Engineer: The target is a zinc finger CHC2-type domain-containing protein from a Gammaproteobacteria bacterium: MSLAPIPQEFINELLARVDIVQLIDARVPLRKKGKNYIACCPFHAEKTPSFTVTPEKQFYYCFGCSVGGNALSFLMEYEKLSFVEAVYTSSATSKTSRI

The starting design is a nanobody: QVQLVESGGGLVQPGRSLRLSCAASGYSLLNQSLAWYRQAPGKQRELVASIDVLDKTTYADSVKGRFTISRDNGKNTVYLQMNSLKPEDTAVYYCNVRTVDYWGQGTQVTVSS

Predicted structure:
């Protein structure tokens, strides 16, 4: 199937409305720490939690391995999704507007 | 499809400046860890500059004070401002999205006296 380019404006709007905390927490259980959320990083082995999710700026960052990104990059790396698949998956979880 | 396209390379005299750009299409650079690498003929690829999601920058010692990495999220673009260029800076320069390990095709910078 042709993977026609997704308009940049659609990508921007999607990222603006996706809640990265909810999206990540469904896959990697997060613990609240102050204004942020933490876990052990799913992308490298560690015992001390250094994986941080920041709801105010909607990104994740690991202080242990310096990986970081937005909701789409998390899905691509964690679930081994293509960009198009990540867009579809994040669209399905971004809101409850199915009613 | 996702593409990273570098531009702004060329042939310049020592002491001059160039500004490299890396534009993404079909992908968002918002809140990404980004980097510029370079590779001279017969040498290993080396990190030149990086900017993380916290906007903390790092630079190779050989370029500190001369090069500046920046980004413009509105234009979905990362930049490398290269001042006081030296023949030793001659290389193909690549941009990289570190989180997902995406690479551009590279742009040639040649500094020749």
């Amino acid at each position: 199937m042709s993977l026609a380019p997704i308009p940049q404006e659609f990508i921007n709007e999607l990222l603006a409305r996706v809640d990265i905390v909810q999206l990540i927490d469904a896959r990697v259980p997060l613990r609240k720490k102050g204004k942020n959320y933490i876990a052990c990083c799913p992308f490298h082995a560690e015992k001390t939690p250094s994986f941080t999710v920041t709801p105010e700026k909607q990104f994740y960052y690991c202080f242990g391995c310096s990986v970081g990104g937005n909701a789409l990059s998390f899905l691509m790396e964690y679930e081994k999704l293509s960009f198009v698949e990540a867009v579809y998956t994040s669209s399905a979880t971004s809101k409850t507007s199915r009613i | 499809q996702v593409q990273l396209v570098e531009s702004g390379g060329g042939l310049v005299q020592p002491g001059r400046s160039l500004r490299l750009s890396c534009a993404a299409s079909g992908y968002s650079l918002l809140n990404q860890s980004l980097a510029w690498y370079r590779q001279a003929p017969g040498k290993q690829r080396e990190l030149v500059a990086s900017i993380d999601v916290l906007d903390k920058t790092t630079y190779a010692d050989s370029v500190k004070g001369r090069f500046t990495i920046s980004r413009d999220n509105g234009k979905n673009t990362v930049y490398l401002q290269m001042n006081s260029l030296k023949p030793e800076d001659t290389a193909v320069y690549y941009c990289n999205v570190r989180t997902v390990d995406y690479w551009g095709q590279g742009t040639q910078v040649t500094v020749s006296s």

How does it sit on the target?

Analyst: It has no reliable placement. Every structure and binding effect here is computed rather than measured. Numbering runs sequentially along each chain, with no antibody scheme, and the parent means the best design so far.

Engineer: Do binder mutations serine 33 to glycine in CDR1, aspartate 52 to valine in CDR2 and tyrosine 102 to methionine in CDR3 give the target a stronger partner?

Analyst: No, a weaker one is predicted. Neither design settles into place, so contacts cannot explain why. The parent stays.

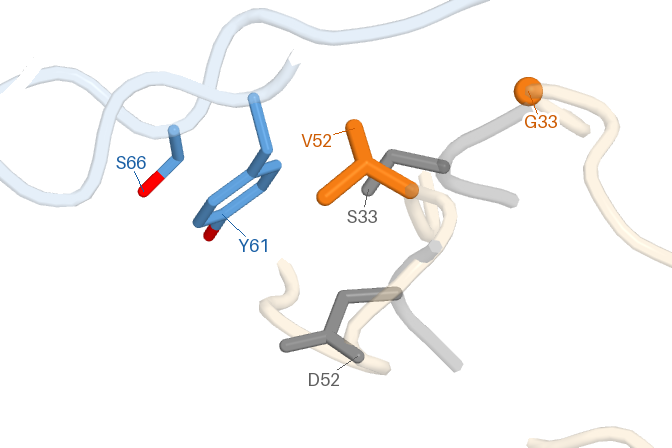
Aspartate 52 to valine and serine 33 to glycine with target Tyr61 and Ser66, showing old side chains in gray, new ones in orange and target residues in blue. Throughout, dashed lines are the polar contacts of just the one model drawn; only those that persist from model to model count as bonds in the text.

Engineer: Do leucine 30 to glycine, aspartate 52 to glutamate and threonine 99 to arginine make the binder stickier?

Analyst: No, less sticky in the prediction. There is still no dependable pose to interpret, and none is kept.

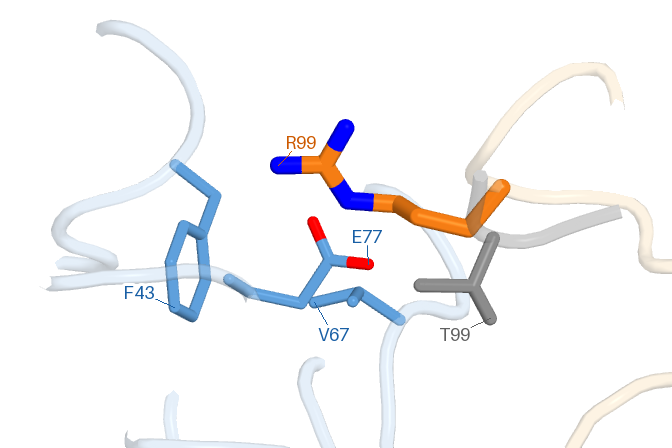
Threonine 99 to arginine with target Phe43, Val67 and Glu77, the old binder laid onto the new pose.

Engineer: Compare tyrosine 102 to leucine with the parent: which binds more tightly?

Analyst: Neither; they are predicted to be about equivalent. Both lack a clear placement, so this says little about the position. Tyrosine stays.

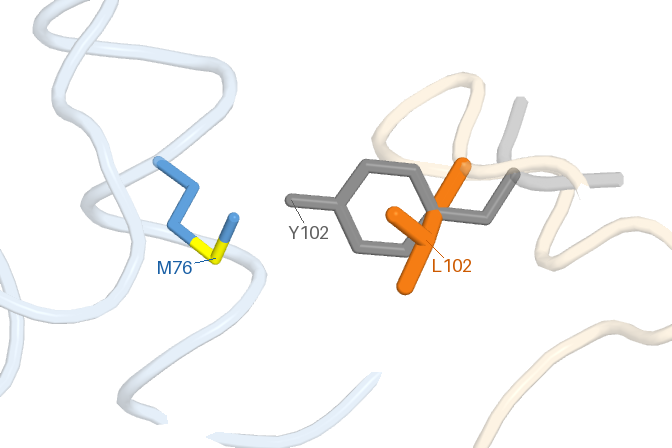
Tyrosine 102 to leucine with target Met76.

Engineer: Would tyrosine 27 to asparagine with serine 33 to arginine improve our hit?

Analyst: No, it is a predicted setback. CDR1 trades an aromatic ring for an amide and gains a long, charged side chain, but without a settled pose the cause is unclear. Both are dropped.

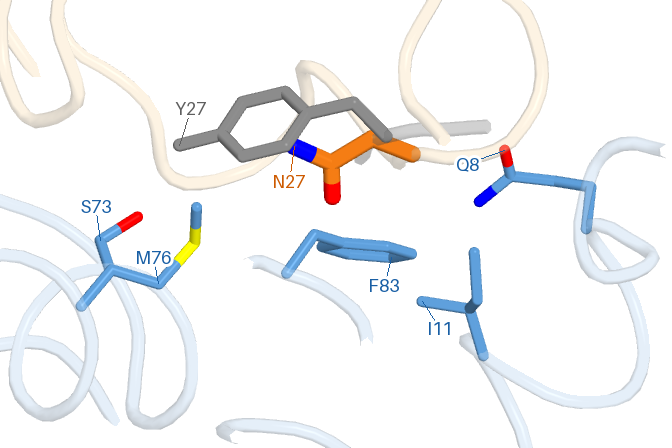
Tyrosine 27 to asparagine with target Gln8, Ile11, Ser73, Met76 and Phe83.

Engineer: Do glycine 26 to alanine and leucine 30 to valine impair binding?

Analyst: No, they improve predicted binding, and a credible pose appears. The backbone of binder Ala26 hydrogen-bonds to target Gln8, and that of Val30 to target Asn70. Alanine and branched valine both restrict backbone motion, so the pair may steady CDR1. This becomes the parent.

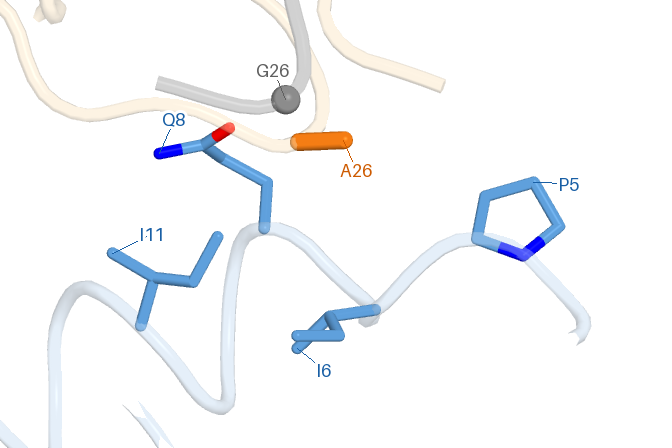
Glycine 26 to alanine with target Pro5, Ile6, Gln8 and Ile11.

Engineer: Binder Tyr27 rests on target Phe83 and bonds through its backbone to Gln8. Binder Val53 lies against target Phe59 and Gly68, while binder Tyr102 grazes target Met76 and Phe83. Do tyrosine 27 to glutamine, valine 53 to isoleucine and tyrosine 102 to aspartate make a stronger partner?

Analyst: No, a far weaker one is predicted, with no stable placement. Removing aromatic rings beside a hydrophobic patch may be costly, though the isoleucine could contribute too. The parent stands.

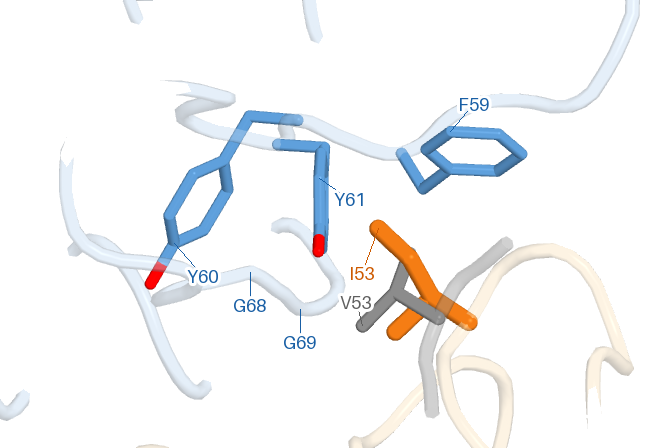
Valine 53 to isoleucine with target Phe59, Tyr60, Tyr61, Gly68 and Gly69.

Engineer: Besides Val53's contacts, binder Gln32 hydrogen-bonds to target Ser73, and binder Leu54 covers target Phe59, Tyr61 and Phe63. Do glutamine 32 to asparagine, valine 53 to proline and leucine 54 to tyrosine make it stickier?

Analyst: Yes, stickier as modelled, and all three carry forward. Asn32 keeps the bond, Pro53 also reaches target Tyr61, and Tyr54 covers the same aromatics. Rings plausibly suit that surface, though the credit cannot be divided. Binder Ala26 and Tyr27 lose their backbone bonds to target Gln8, but Tyr27 gains a hydrogen bond to target Ser73 and contact with Met76, and binder Ser28 bonds to target Asn70.

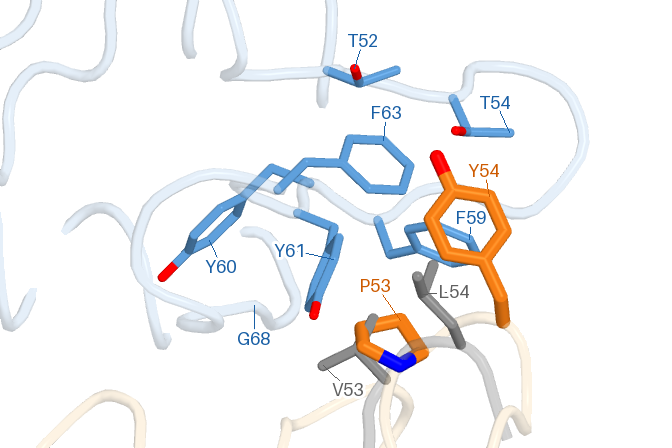
Valine 53 to proline and leucine 54 to tyrosine with target Phe59, Tyr60, Tyr61, Phe63 and Gly68.

Engineer: Take asparagine 32 to arginine and tyrosine 54 to arginine, at that Ser73 bond and that aromatic patch on the target. Which binds more tightly, variant or parent?

Analyst: The parent, by a wide predicted margin, so it stays. The variant has no trustworthy pose. Long, charged arginine may fit poorly at the short polar contact, the hydrophobic patch or both.

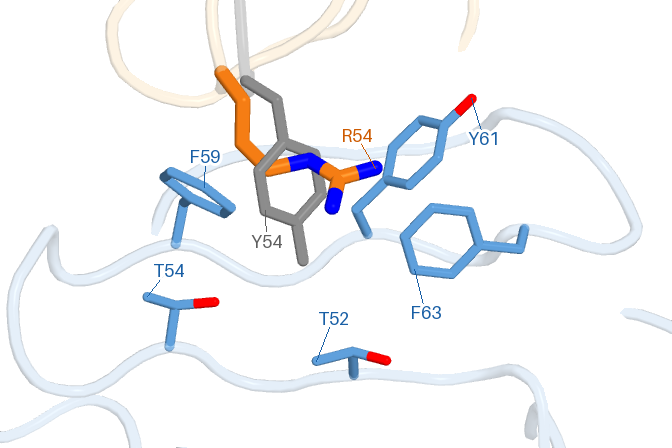
Tyrosine 54 to arginine with target Phe59, Tyr61 and Phe63, the variant laid onto the earlier pose.

Engineer: Binder Asp52 sits against target Tyr61. Would aspartate 52 to methionine improve our hit?

Analyst: No, it is a large predicted setback, and the pose dissolves. Methionine might seem suited to an aromatic neighbour, but this spot may need a short or polar side chain. Aspartate stays.

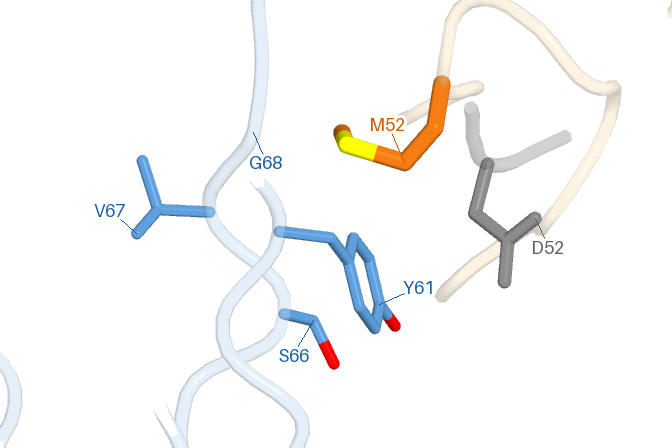
Aspartate 52 to methionine with target Tyr61, Ser66, Val67 and Gly68.

Engineer: Binder Val100 only brushes target Glu77. Does valine 100 to threonine impair binding?

Analyst: No, predicted binding improves, and this is the new parent. Thr100 still only brushes Glu77, while binder Ala26 gains contact with target Phe83 and binder Asn32 with target Gly69. Threonine keeps valine's shape but adds a hydroxyl, which may sit better near a charged residue.

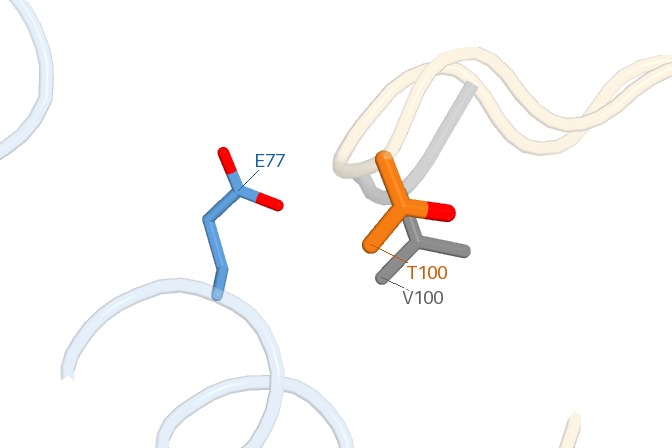
Valine 100 to threonine with target Glu77.

Engineer: Binder Thr99 leans on target Val67 and hydrogen-bonds to the backbone of target Gly68. Does threonine 99 to glycine give a stronger partner?

Analyst: Yes, a stronger one is predicted, and it is kept. Gly99 loses the bond and hardly meets Val67. However, binder Tyr102 now lies against target Glu77 and hydrogen-bonds to it, and binder Tyr27 presses on target Ser73. Glycine may let CDR3 settle in a way that outweighs the local loss.

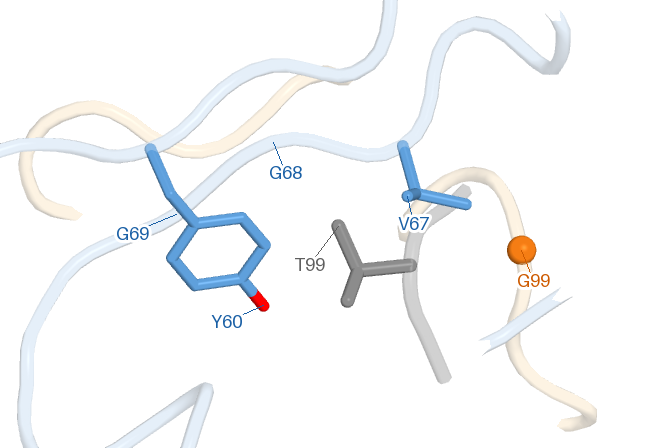
Threonine 99 to glycine with target Tyr60, Val67, Gly68 and Gly69.

Engineer: Binder Asn31 bonds to the backbone of target Lys57 and touches Phe59. Binder Tyr54 covers the aromatic patch, and Arg98 skims target Ser66 and Val67. Do asparagine 31 to leucine, tyrosine 54 to lysine and arginine 98 to leucine make it stickier?

Analyst: No, far less sticky in the prediction, with no reliable pose. Leucine cannot make Asn31's side-chain bond, and lysine brings charge to the aromatic patch; either could matter. None is kept.

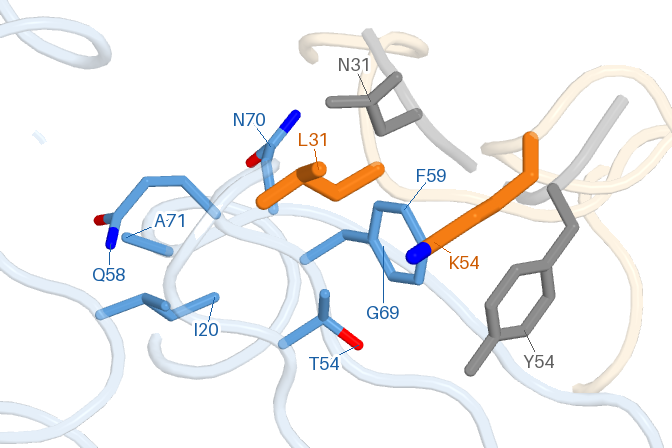
Asparagine 31 to leucine and tyrosine 54 to lysine with target Thr54, Gln58, Phe59 and Asn70, the variant laid onto the earlier pose.

Engineer: Compare aspartate 52 to glutamate, beside target Tyr61, with the parent: which binds more tightly?

Analyst: The parent is predicted to, and it stays. Glu52 still meets Tyr61, but binder Tyr27 loses its hydrogen bond to target Ser73. The charge is unchanged, so the extra length probably nudges the fit. That agrees with methionine also faring poorly.

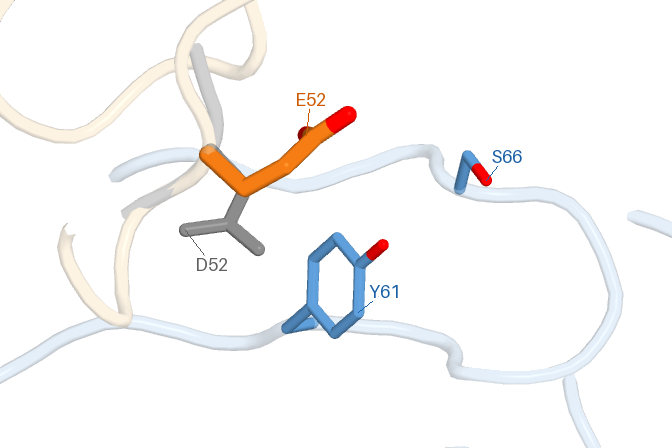
Aspartate 52 to glutamate with target Tyr61 and Ser66.

Engineer: Binder Ser28 hydrogen-bonds to target Asn70, Ser33 to the target backbone at Ser66 and Gly68, and Tyr54 covers the aromatics. Would serine 28 to glycine, serine 33 to tyrosine and tyrosine 54 to serine improve our hit?

Analyst: No, a large setback is predicted, and the placement is lost. The mutations disturb both polar anchors and hydrophobic packing, so no single one can be blamed. The parent stands.

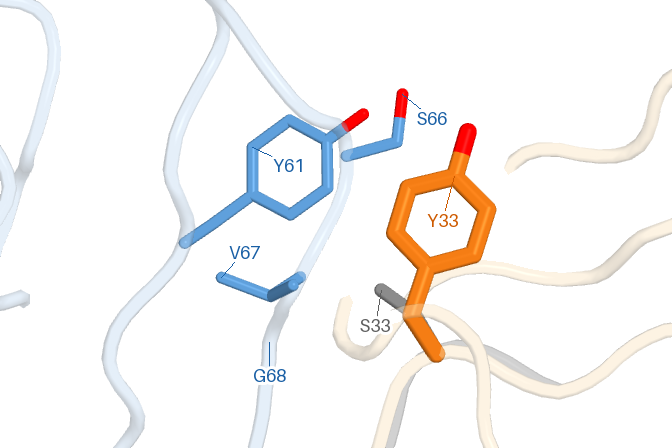
Serine 33 to tyrosine with target Tyr61, Ser66, Val67 and Gly68, the variant laid onto the earlier pose.

Engineer: Binder Pro53 and Tyr54 lie on the aromatic patch, and Thr100 now rests against target Glu77. Do proline 53 to valine, tyrosine 54 to leucine and threonine 100 to valine impair binding?

Analyst: Yes, predicted binding is badly impaired, so these starting residues do not return. Val53 and Leu54 keep the same partners, but Val100 moves to target Met76 and the pose shifts. Binder Tyr27 leaves target Ser73 for Gln8 and Phe83, and binder Val2 replaces Ala26 against Phe83. Touching the same patch apparently does not ensure an equally good fit.

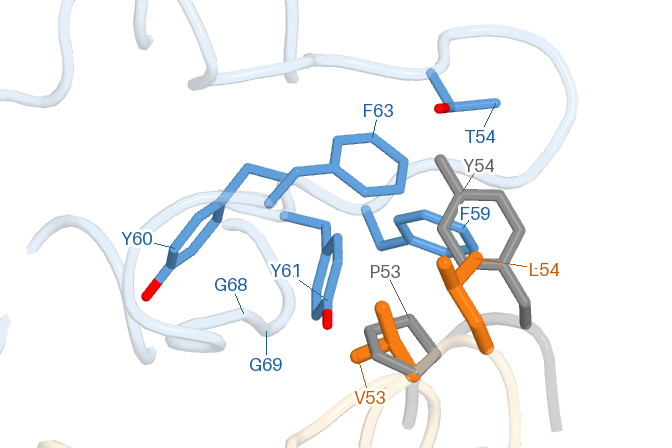
Proline 53 to valine and tyrosine 54 to leucine with target Phe59, Tyr61, Phe63 and Gly68.

Engineer: Does serine 33 to tyrosine alone, replacing the serine that bonds to target Ser66 and Gly68, give a stronger partner?

Analyst: No, a far weaker one is predicted, and serine stays. Tyr33 lies against target Tyr61, but those hydrogen bonds vanish and the binder shifts. Its Tyr54 gains target Lys57, while Tyr27, Asn31 and Asp52 lose packing. The ring is probably too bulky to let CDR1 approach the target strand.

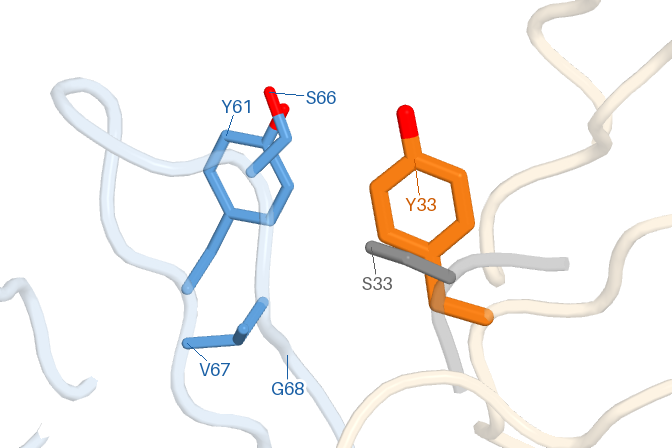
Serine 33 to tyrosine with target Tyr61, Ser66, Val67 and Gly68.

Engineer: Does tyrosine 54 to glycine, at the contact with target Phe59, Tyr61 and Phe63, make the binder stickier?

Analyst: No, far less sticky as modelled, with no settled pose. This isolates the position and suggests that covering those rings is central to the interface, though added loop flexibility may also hurt. Tyrosine stays.

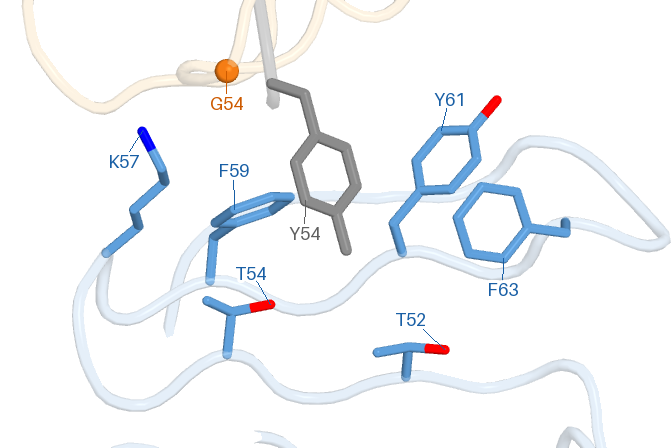
Tyrosine 54 to glycine with target Lys57, Phe59, Tyr61 and Phe63.

Engineer: Binder Ala26 touches target Phe83. Binder Val30 meets target Leu15 and bonds through its backbone to Asn70, while binder Lys56 has no steady partner. With alanine 26 to glycine, valine 30 to leucine and lysine 56 to arginine, which binds more tightly, variant or parent?

Analyst: The parent, by prediction. Gly26 only grazes target Met76 and Phe83, Leu30 keeps valine's contacts, and Arg56 skims target Tyr61 and Phe63. Losing alanine's methyl may loosen the packing, but that mutation is not isolated. None is kept.

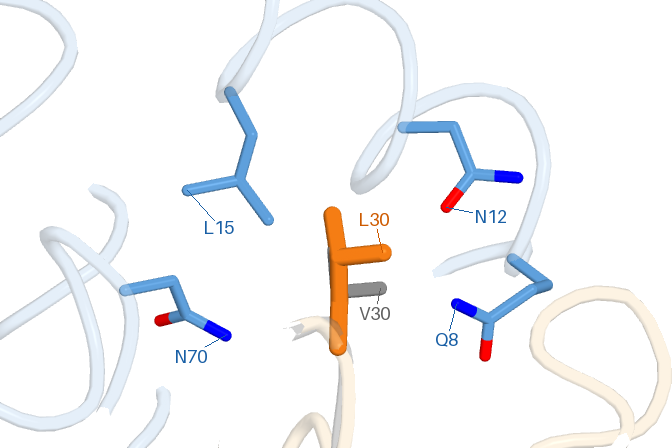
Valine 30 to leucine with target Gln8, Asn12, Leu15 and Asn70.

Engineer: Which design is best overall, and what does this target want?

Analyst: The best carries binder Ala26, Val30, Asn32, Pro53, Tyr54, Gly99 and Thr100. It is predicted to bind far better than the start, with a well-defined interface: QVQLVESGGGLVQPGRSLRLSCAASAYSLVNNSLAWYRQAPGKQRELVASIDPYDKTTYADSVKGRFTISRDNGKNTVYLQMNSLKPEDTAVYYCNVRGTDYWGQGTQVTVSS

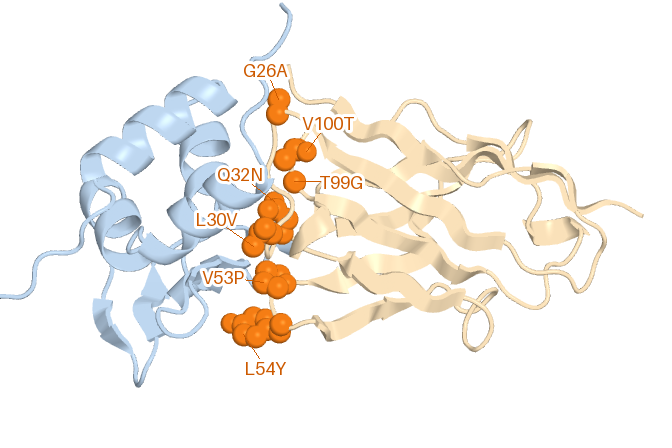
The final complex, with the target pale blue, the binder pale orange and side chains that differ from the start as orange spheres.

Analyst: The predictions favor covering target Phe59, Tyr61 and Phe63 with rings, here binder Pro53 and Tyr54, beside a short Asp52. They favor compact polar residues in CDR1: Ser33 against the target backbone at Ser66 and Gly68, Ser28 at target Asn70, Asn31 at the backbone of target Lys57, and Asn32 at target Ser73. Against the target's helices, binder Ala26, Tyr27 and Val30 supply packing on Phe83, Met76 and Leu15 respectively. In CDR3, Gly99 and Thr100 are favored, with Tyr102 bonding to target Glu77.

They disfavor bulk at binder position 33, longer side chains at 52 and removal of the side chain at 54. Positive charge at 54 also looks unfavorable, though it appears only alongside other mutations.